# Fitting a minibinder to a Lactococcus helix-turn-helix regulator

The surface this binder covers is mostly helical: a stretch of leucines, methionines and aromatic rings, interspersed with charged side chains. It belongs to a helix-turn-helix transcriptional regulator from Lactococcus, and the binder is a 79-residue protein with three helices. Every structure and every effect on binding described here is a computational prediction, not a measurement.

Target sequence: MESFSERLIYLRNSHNLTPKEVREAMELSPATYSRYEKGLRVPNNEMILNFAMFYEVSPMYMLGFSHLQNGEDFLLDVLEEIESEDTPEGLKAKYALKEYRKKFAE

Starting binder: SEERIEAIKKRLDEMEKVLEELLAETTDPKSKTLLSLQLKGVRIVKALLNNPNYSLEEVVEVAIEIAYQMRREFKKINQ

A model of the two together, with the target as the first chain:
């Protein structure tokens, strides 16, 4: 799982924003924002929520509990270990998850 | 395996604690609604994983239904 600073840089780049645009939108000093992107400081939960709201991604993604940016599917990402079980129940779970993801992969 | 299931339960415990903290800190109504739905989902799946009457397939099927419900509610909120 990538670090918080790596996720922050990824989100900024994917939104075609400069560090200045983000720090001004978030009302952060250049020094504070730079430390977040360099991994020299991790923001508190309130600031993580602010970043999640700004980028319209799940706080679970920002916190590293899920690799999925959307907030609807995060439990399925957590349960992915069940789909890799080699029991009959695990194989059925794997199939159900695969069918769900196929429906929403577009 | 039982080790994978316990790892999932532990991760869900951590997520539950963080979601409770985030809910206590947020004032934005949209964020409160989204976080509340996520927290409810975590609690339901955690309870089912601890219930010996539920197979792993059944737990995943309930989680899929929760994901469908969240998609409907998130759509209403984002409108």
């Amino acid at each position: 799982m990538e670090s918080f600073s790596e996720r922050l840089i990824y989100l900024r780049n994917s939104h075609n924003l400069t560090p200045k645009e983000v720090r001004e939108a978030m009302e952060l000093s250049p020094a504070t924002y730079s430390r977040y992107e360099k991994g020299l400081r991790v923001p508190n939960n309130e600031m993580i929520l602010n970043f999640a709201m700004f980028y319209e991604v799940s706080p679970m993604y920002m916190l590293g509990f899920s690799h999925l940016q959307n907030g609807e599917d995060f439990l399925l990402d957590v349960l992915e270990e069940i789909e890799s079980e080699d029991t009959p129940e695990g194989l059925k779970a794997k199939y159900a998850l695969k069918e769900y993801r196929k429906k929403f992969a577009e | 395996s039982e080790e994978r299931i316990e790892a999932i339960k532990k991760r869900l415990d951590e997520m539950e604690k963080v979601l409770e903290e985030l809910l206590a800190e947020t004032t934005d109504p949209k964020s409160k609604t989204l976080l509340s739905l996520q927290l409810k989902g975590v609690r339901i799946v955690k309870a089912l994983l601890n219930n010996p009457n539920y197979s792993l397939e059944e737990v995943v099927e309930v989680a899929i239904e929760i994901a469908y419900q969240m998609r409907r509610e998130f759509k209403k909120i984002n409108q």

Each variant makes two swaps in the parent, the best design so far, and is compared with that parent. Swaps always refer to the binder, as do the names helix 1, helix 2 and helix 3.

## Around the target's V78 and L79

R11K/E25R weakens predicted binding. In the parent, helix 1 rests R11 against target V78, while E25 only grazes target N45 and E46. The variant has no reliable modelled pose, so there are no new contacts to inspect. One swap keeps a positive charge and the other reverses a negative one, but either could be responsible.

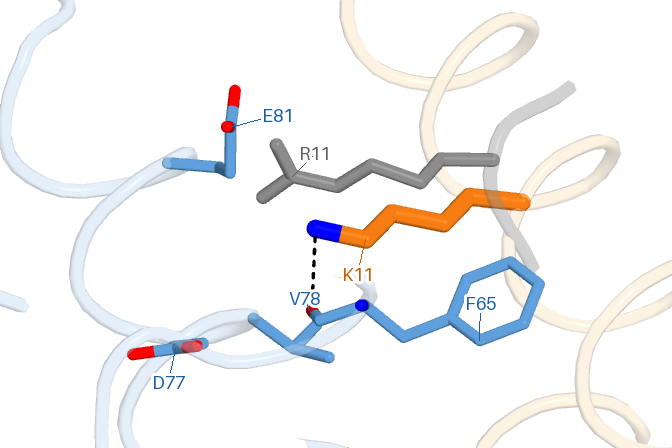
R11K near target F65, D77, V78 and E81, with the old side chain in gray, the new one in orange and target residues in blue. Dashes in these pictures mark polar contacts in a single prediction; only those that persist from model to model count as bonds in the text.

With V42A/A63I, predicted binding is stronger. On helix 3, A63 hardly reaches target L76 and L79, whereas isoleucine packs against target L75 and L79. On helix 2, shrinking V42 gives up most of its contact with target F74. A larger hydrophobic side chain plausibly fills spare room among the leucines, although the two effects cannot be separated. Both swaps enter the parent.

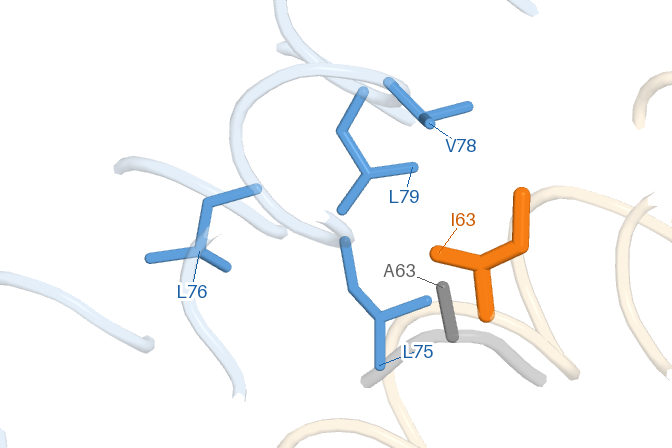
A63I with target L75, L76, V78 and L79.

## The target's aromatic patches

Predicted binding is weaker for E57R/Y68I. Both positions lie on helix 3. E57 lies against target P88, E89 and K92, and arginine keeps only K92, a neighbor of like charge. Isoleucine at 68 still touches target Y100 and F104, but without the broad ring of tyrosine. Charge repulsion or poorer aromatic packing could account for the loss.

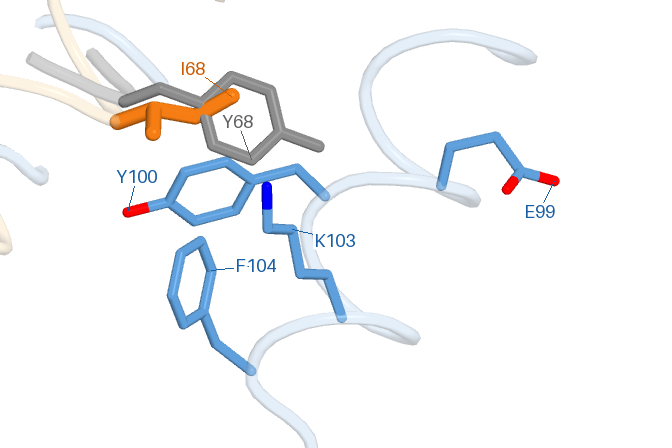
Y68I with target E99, Y100, K103 and F104.

M15Q/L35F makes predicted binding much weaker. Glutamine on helix 1 meets the same target residues as methionine did: M60, F65 and F74. Phenylalanine on helix 2 likewise keeps the leucine's partners, target L49 and P59. The explanation may lie in the quality of these contacts, since a polar amide is costly to bury in a greasy patch and a rigid ring may not fit where leucine does.

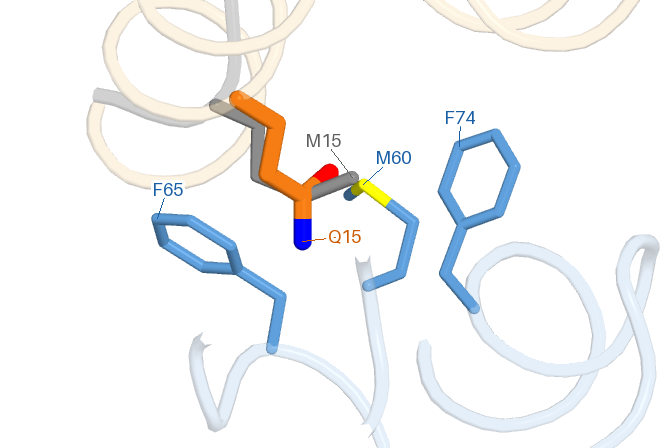
M15Q with target M60, F65 and F74.

## Helix 3 and the target's E72

For E57M/R71Y, too, predicted binding falls sharply. Methionine retains the contacts of E57 with target P88, E89 and K92, though not its charge. Near the far end of helix 3, tyrosine touches target E72 and F104 as R71 does, but cannot form the arginine's salt bridge to E72. With packing largely preserved, the lost charges are the likely cost.

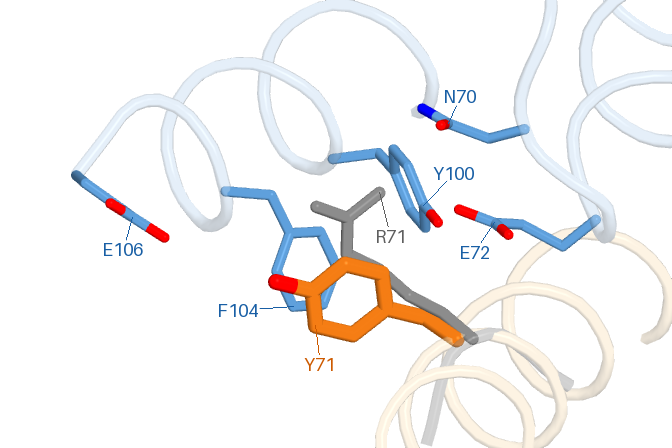
R71Y with target N70, E72, Y100, F104 and E106.

I64V/A67R leaves predicted binding about the same. The binder shifts its pose, and position 64 moves from target L79, A96 and Y100 to Y100, K103 and F104. Where A67 touched target L75, arginine lies against E72 and F104, forming a salt bridge to E72 and a hydrogen bond to Y100. These attractive new contacts bring no net gain, and the parent stays.

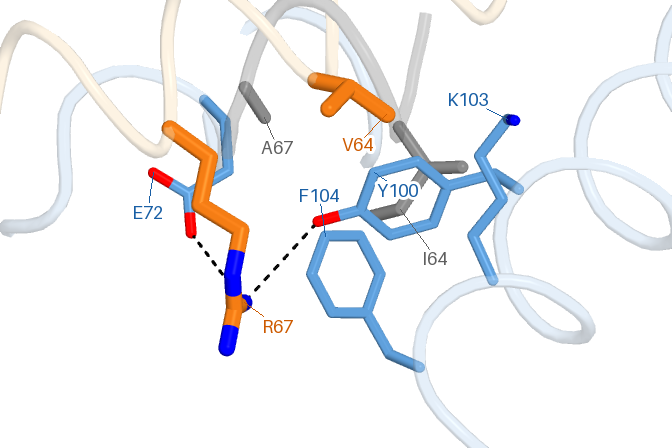
A67R and I64V with target E72, Y100, K103 and F104, the old binder overlaid on the new pose.

L35H/R71E is predicted to bind far more weakly. The parent's L35 sits against target L49 and P59, and its R71 pairs with target E72, but the variant cannot be placed with confidence. Chemistry offers two suspects: a polar histidine at a hydrophobic contact, and a negative charge facing another negative charge.

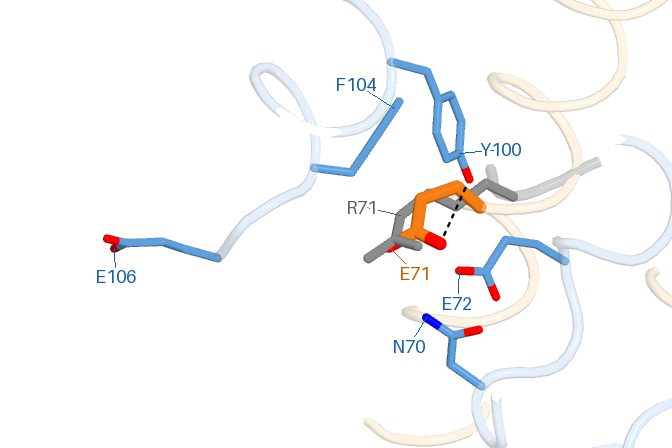
R71E with target N70, E72, Y100, F104 and E106.

M70F/R71L also brings a large drop in predicted binding. Again no dependable pose emerges. In the parent, flexible M70 fits against target E72 and F74, which a stiffer phenylalanine might struggle to do. Leucine at 71 removes the positive charge, a feature this variant shares with the earlier swaps at that position.

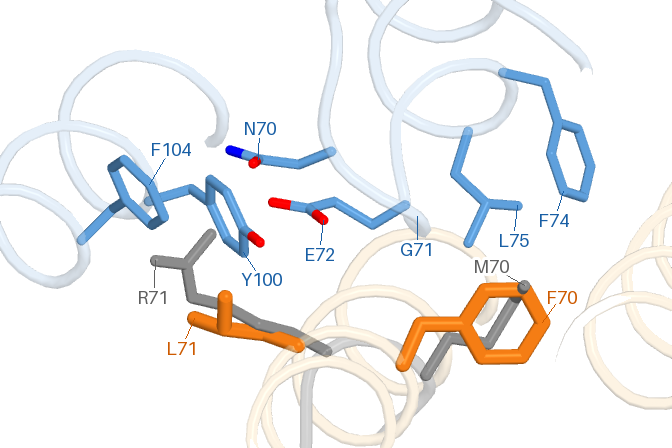
M70F and R71L with target N70, G71, E72, F74, L75, Y100 and F104.

## From the target's M60 patch to the edges

Predicted binding hardly moves with M15V/L34I. Valine at 15 keeps target M60 and F65 but no longer reaches F74, and position 34 on helix 2 trades target P59 for M53. Set beside the glutamine variant, this suggests that hydrophobic character may matter more than length at 15, though the accompanying swaps differ. Neither swap is kept.

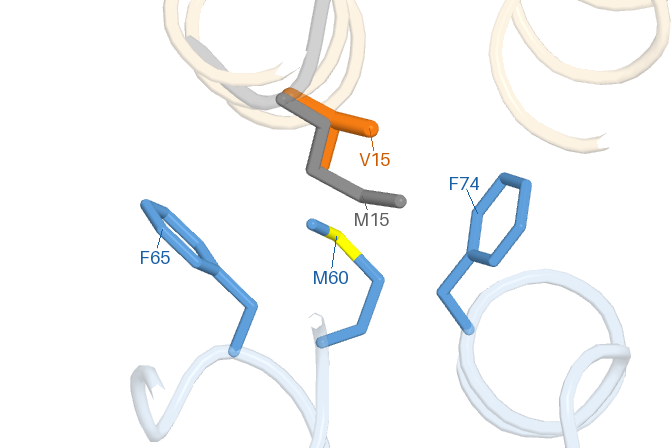
M15V with target M60, F65 and F74.

S31Q/A67L strengthens predicted binding. On helix 2, S31 only brushes target L49 and M53, while the longer glutamine makes a hydrogen bond to the backbone of L49. Position 67 extends its reach from target L75 alone to D73, L75 and Y100. Elsewhere, binder R11 gains a salt bridge to target D77, and binder E25 a hydrogen bond to target N45. Both swaps seem to bridge gaps left by small residues, and both are carried forward.

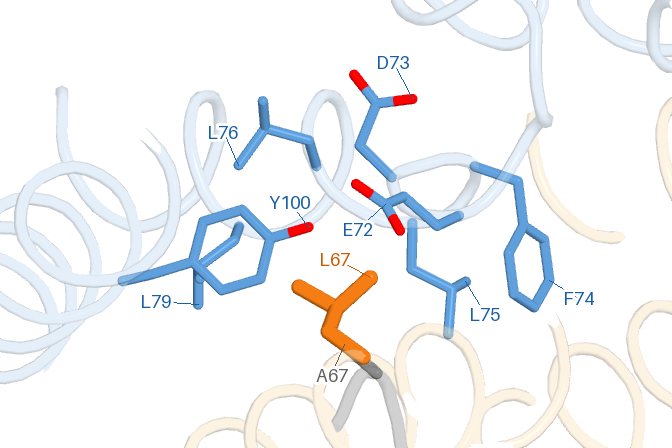
A67L with target E72, D73, F74, L75, L76, L79 and Y100.

R4M/V60I gives weaker predicted binding. Methionine near the start of helix 1 stays against target E81 and E85, but loses the arginine's hydrogen bond to target S84 and its charge in an acidic neighborhood. On helix 3, isoleucine adds target E89 and K92 to the valine's partners, L79, I82 and A93. Binder R11 also switches its salt bridge from target D77 to E81. The lost polar contact at 4 is one possible cause.

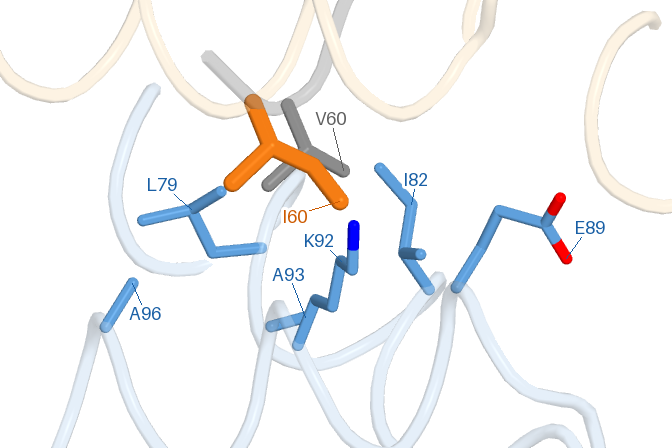
V60I with target L79, I82, E89, K92 and A93.

With L22F/F74I, predicted binding declines as well. L22 on helix 1 touches target N45 and L49, and phenylalanine spreads further, onto I48, P59, M60 and L63. At the end of helix 3, isoleucine keeps binder F74's contact with target N70 and adds E72. The contacts do not explain the result, a reminder that touching more residues need not mean fitting better.

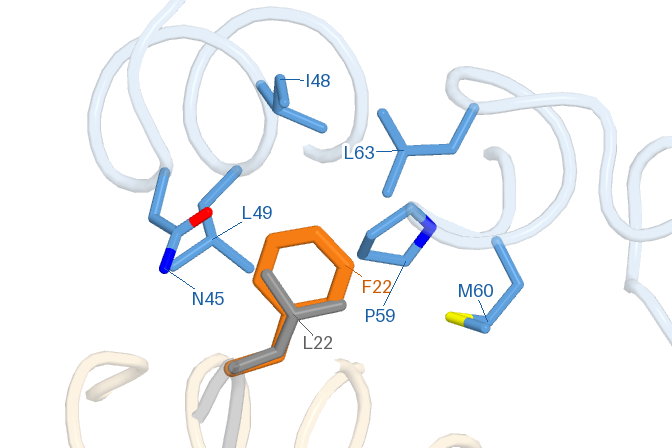
L22F with target N45, I48, L49, P59, M60 and L63.

## Along helices 2 and 3

Predicted binding is stronger for V60I/R71K. Isoleucine again reaches target E89 and K92 while holding L79 and I82. In this parent, R71 touches target E72 and F104 without a salt bridge, whereas lysine forms salt bridges to E72 and D73 and also lies against Y100. Because V60I has also appeared in a losing variant, lysine is the tempting explanation, but neither swap is tested alone. Both join the parent.

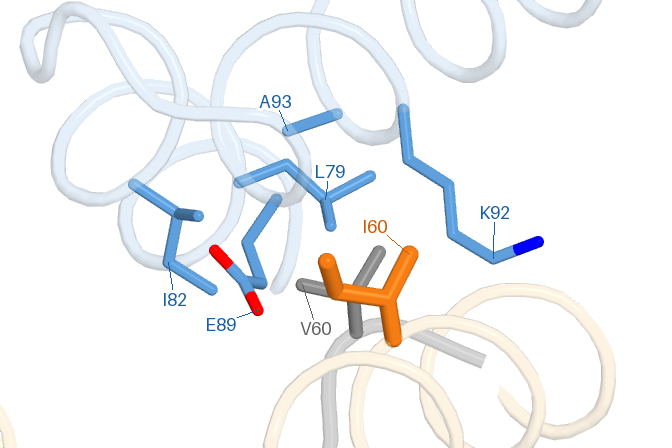
V60I with target L79, I82, E89, K92 and A93.

V45F/E57R leaves predicted binding much weaker. On helix 2, V45 touches target L75, and phenylalanine extends to V78, L79 and I82. It may crowd a surface already occupied by the binder's I60 and I63. Arginine at 57 again puts a positive charge near target K92, and now scarcely touches it.

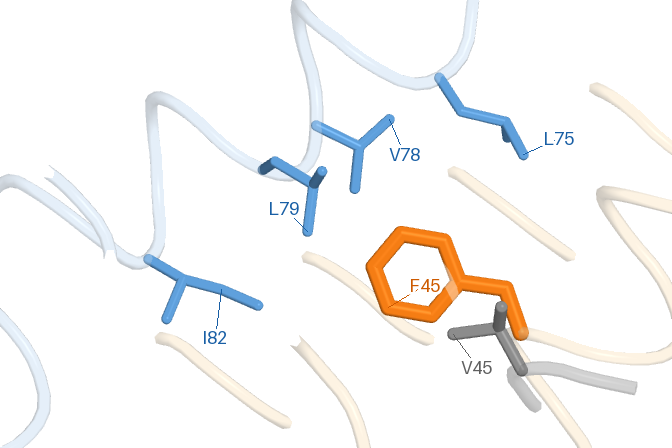
V45F with target L75, V78, L79 and I82.

A steep fall in predicted binding accompanies M15V/K71F. Valine keeps target M60, F65 and F74 this time. Phenylalanine at 71 loses the lysine's salt bridges to target E72 and D73 and its packing with Y100 and F104, leaving a backbone hydrogen bond to E72. Since M15V was tolerated in an earlier variant, suspicion falls mainly on the loss of lysine.

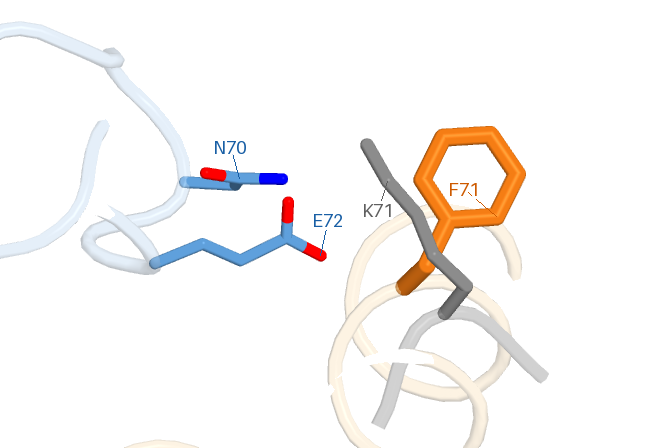
K71F with target N70 and E72, the old binder overlaid on the new pose.

L34K/I64V yields stronger predicted binding. L34 touches target G71, but lysine has no lasting partner on the target. I64 rests on target A96, while valine only skims L79 and A96. Binder L22 gains target P59 and binder I60 gains target A93, yet the start of helix 1 loses its polar contacts with target E81, S84 and E85. The binder may settle differently, but the contacts give no clear reason for the gain. Both swaps are kept.

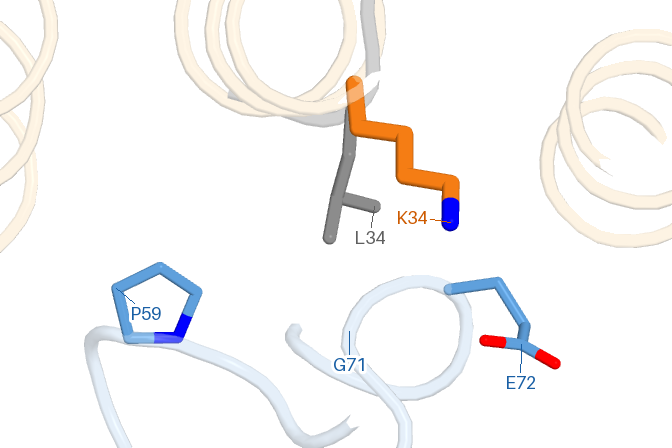
L34K with target P59, G71 and E72.

For E57A/M70R, predicted binding is far weaker. Alanine at 57 keeps target K92 but loses E89, along with the negative charge. Arginine at 70 gives up the methionine's packing against target E72 and F74 for a salt bridge to D73, and binder K71 loses its own bridge to D73. The neighboring positive charges may be competing for one partner.

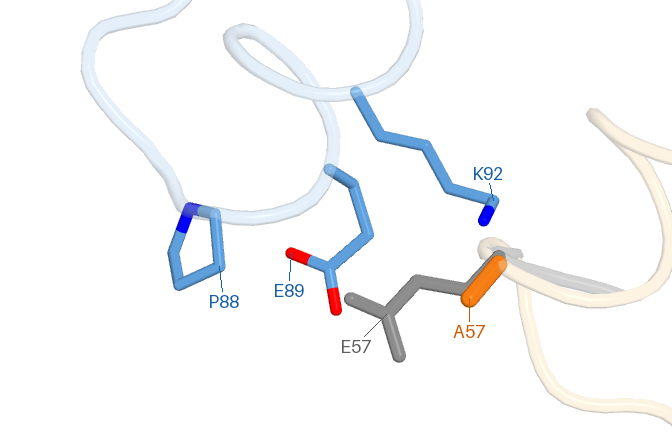
E57A with target P88, E89 and K92.

## What this surface wants

The best design is the parent produced by L34K/I64V. It carries S31Q/L34K/V42A/V60I/A63I/I64V/A67L/R71K, has a confidently modelled interface, and is predicted to bind much more strongly than the start.

Final binder: SEERIEAIKKRLDEMEKVLEELLAETTDPKQKTKLSLQLKGARIVKALLNNPNYSLEEVIEVIVEILYQMKREFKKINQ

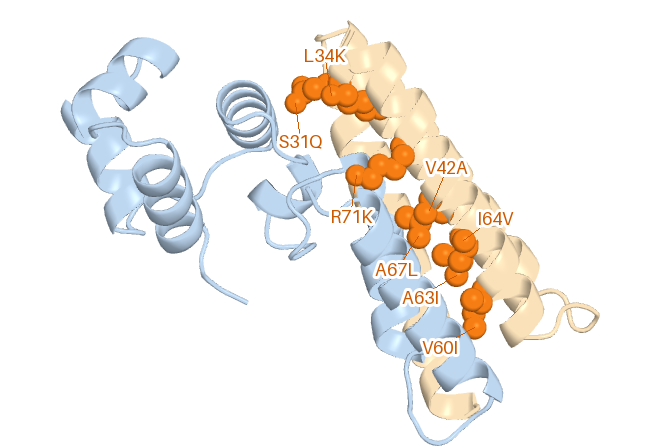
The final complex, with the target in pale blue, the binder in pale orange and side chains that differ from the start as orange spheres.

The predictions favor aliphatic side chains along helix 3. Binder I60, I63 and L67 cover the target's hydrophobic stripe from L75 to I82, with M70 against target F74 and Y68 against target Y100 and F104. On helix 1, position 15 appears to need a hydrophobic residue for the target's M60 and F65. Leucines at 22 and 35 cover target P59, while positions 34, 42 and 64 need little direct contact.

Around that core, the predictions favor well-placed polar groups: a positive charge at 71, preferably lysine, for target E72 and D73, glutamate at 57 near target K92, arginine at 11 for target D77, and glutamine at 31 for the backbone of target L49.

They argue against removing the charge at 57 or 71, putting polar residues at 15 or 35, replacing M70 with arginine, or fitting phenylalanine into 22, 35, 45 or 70. Because the swaps come in pairs, each preference is an inference. The best supported is the positive charge at 71, since every variant without it is predicted to bind far more weakly.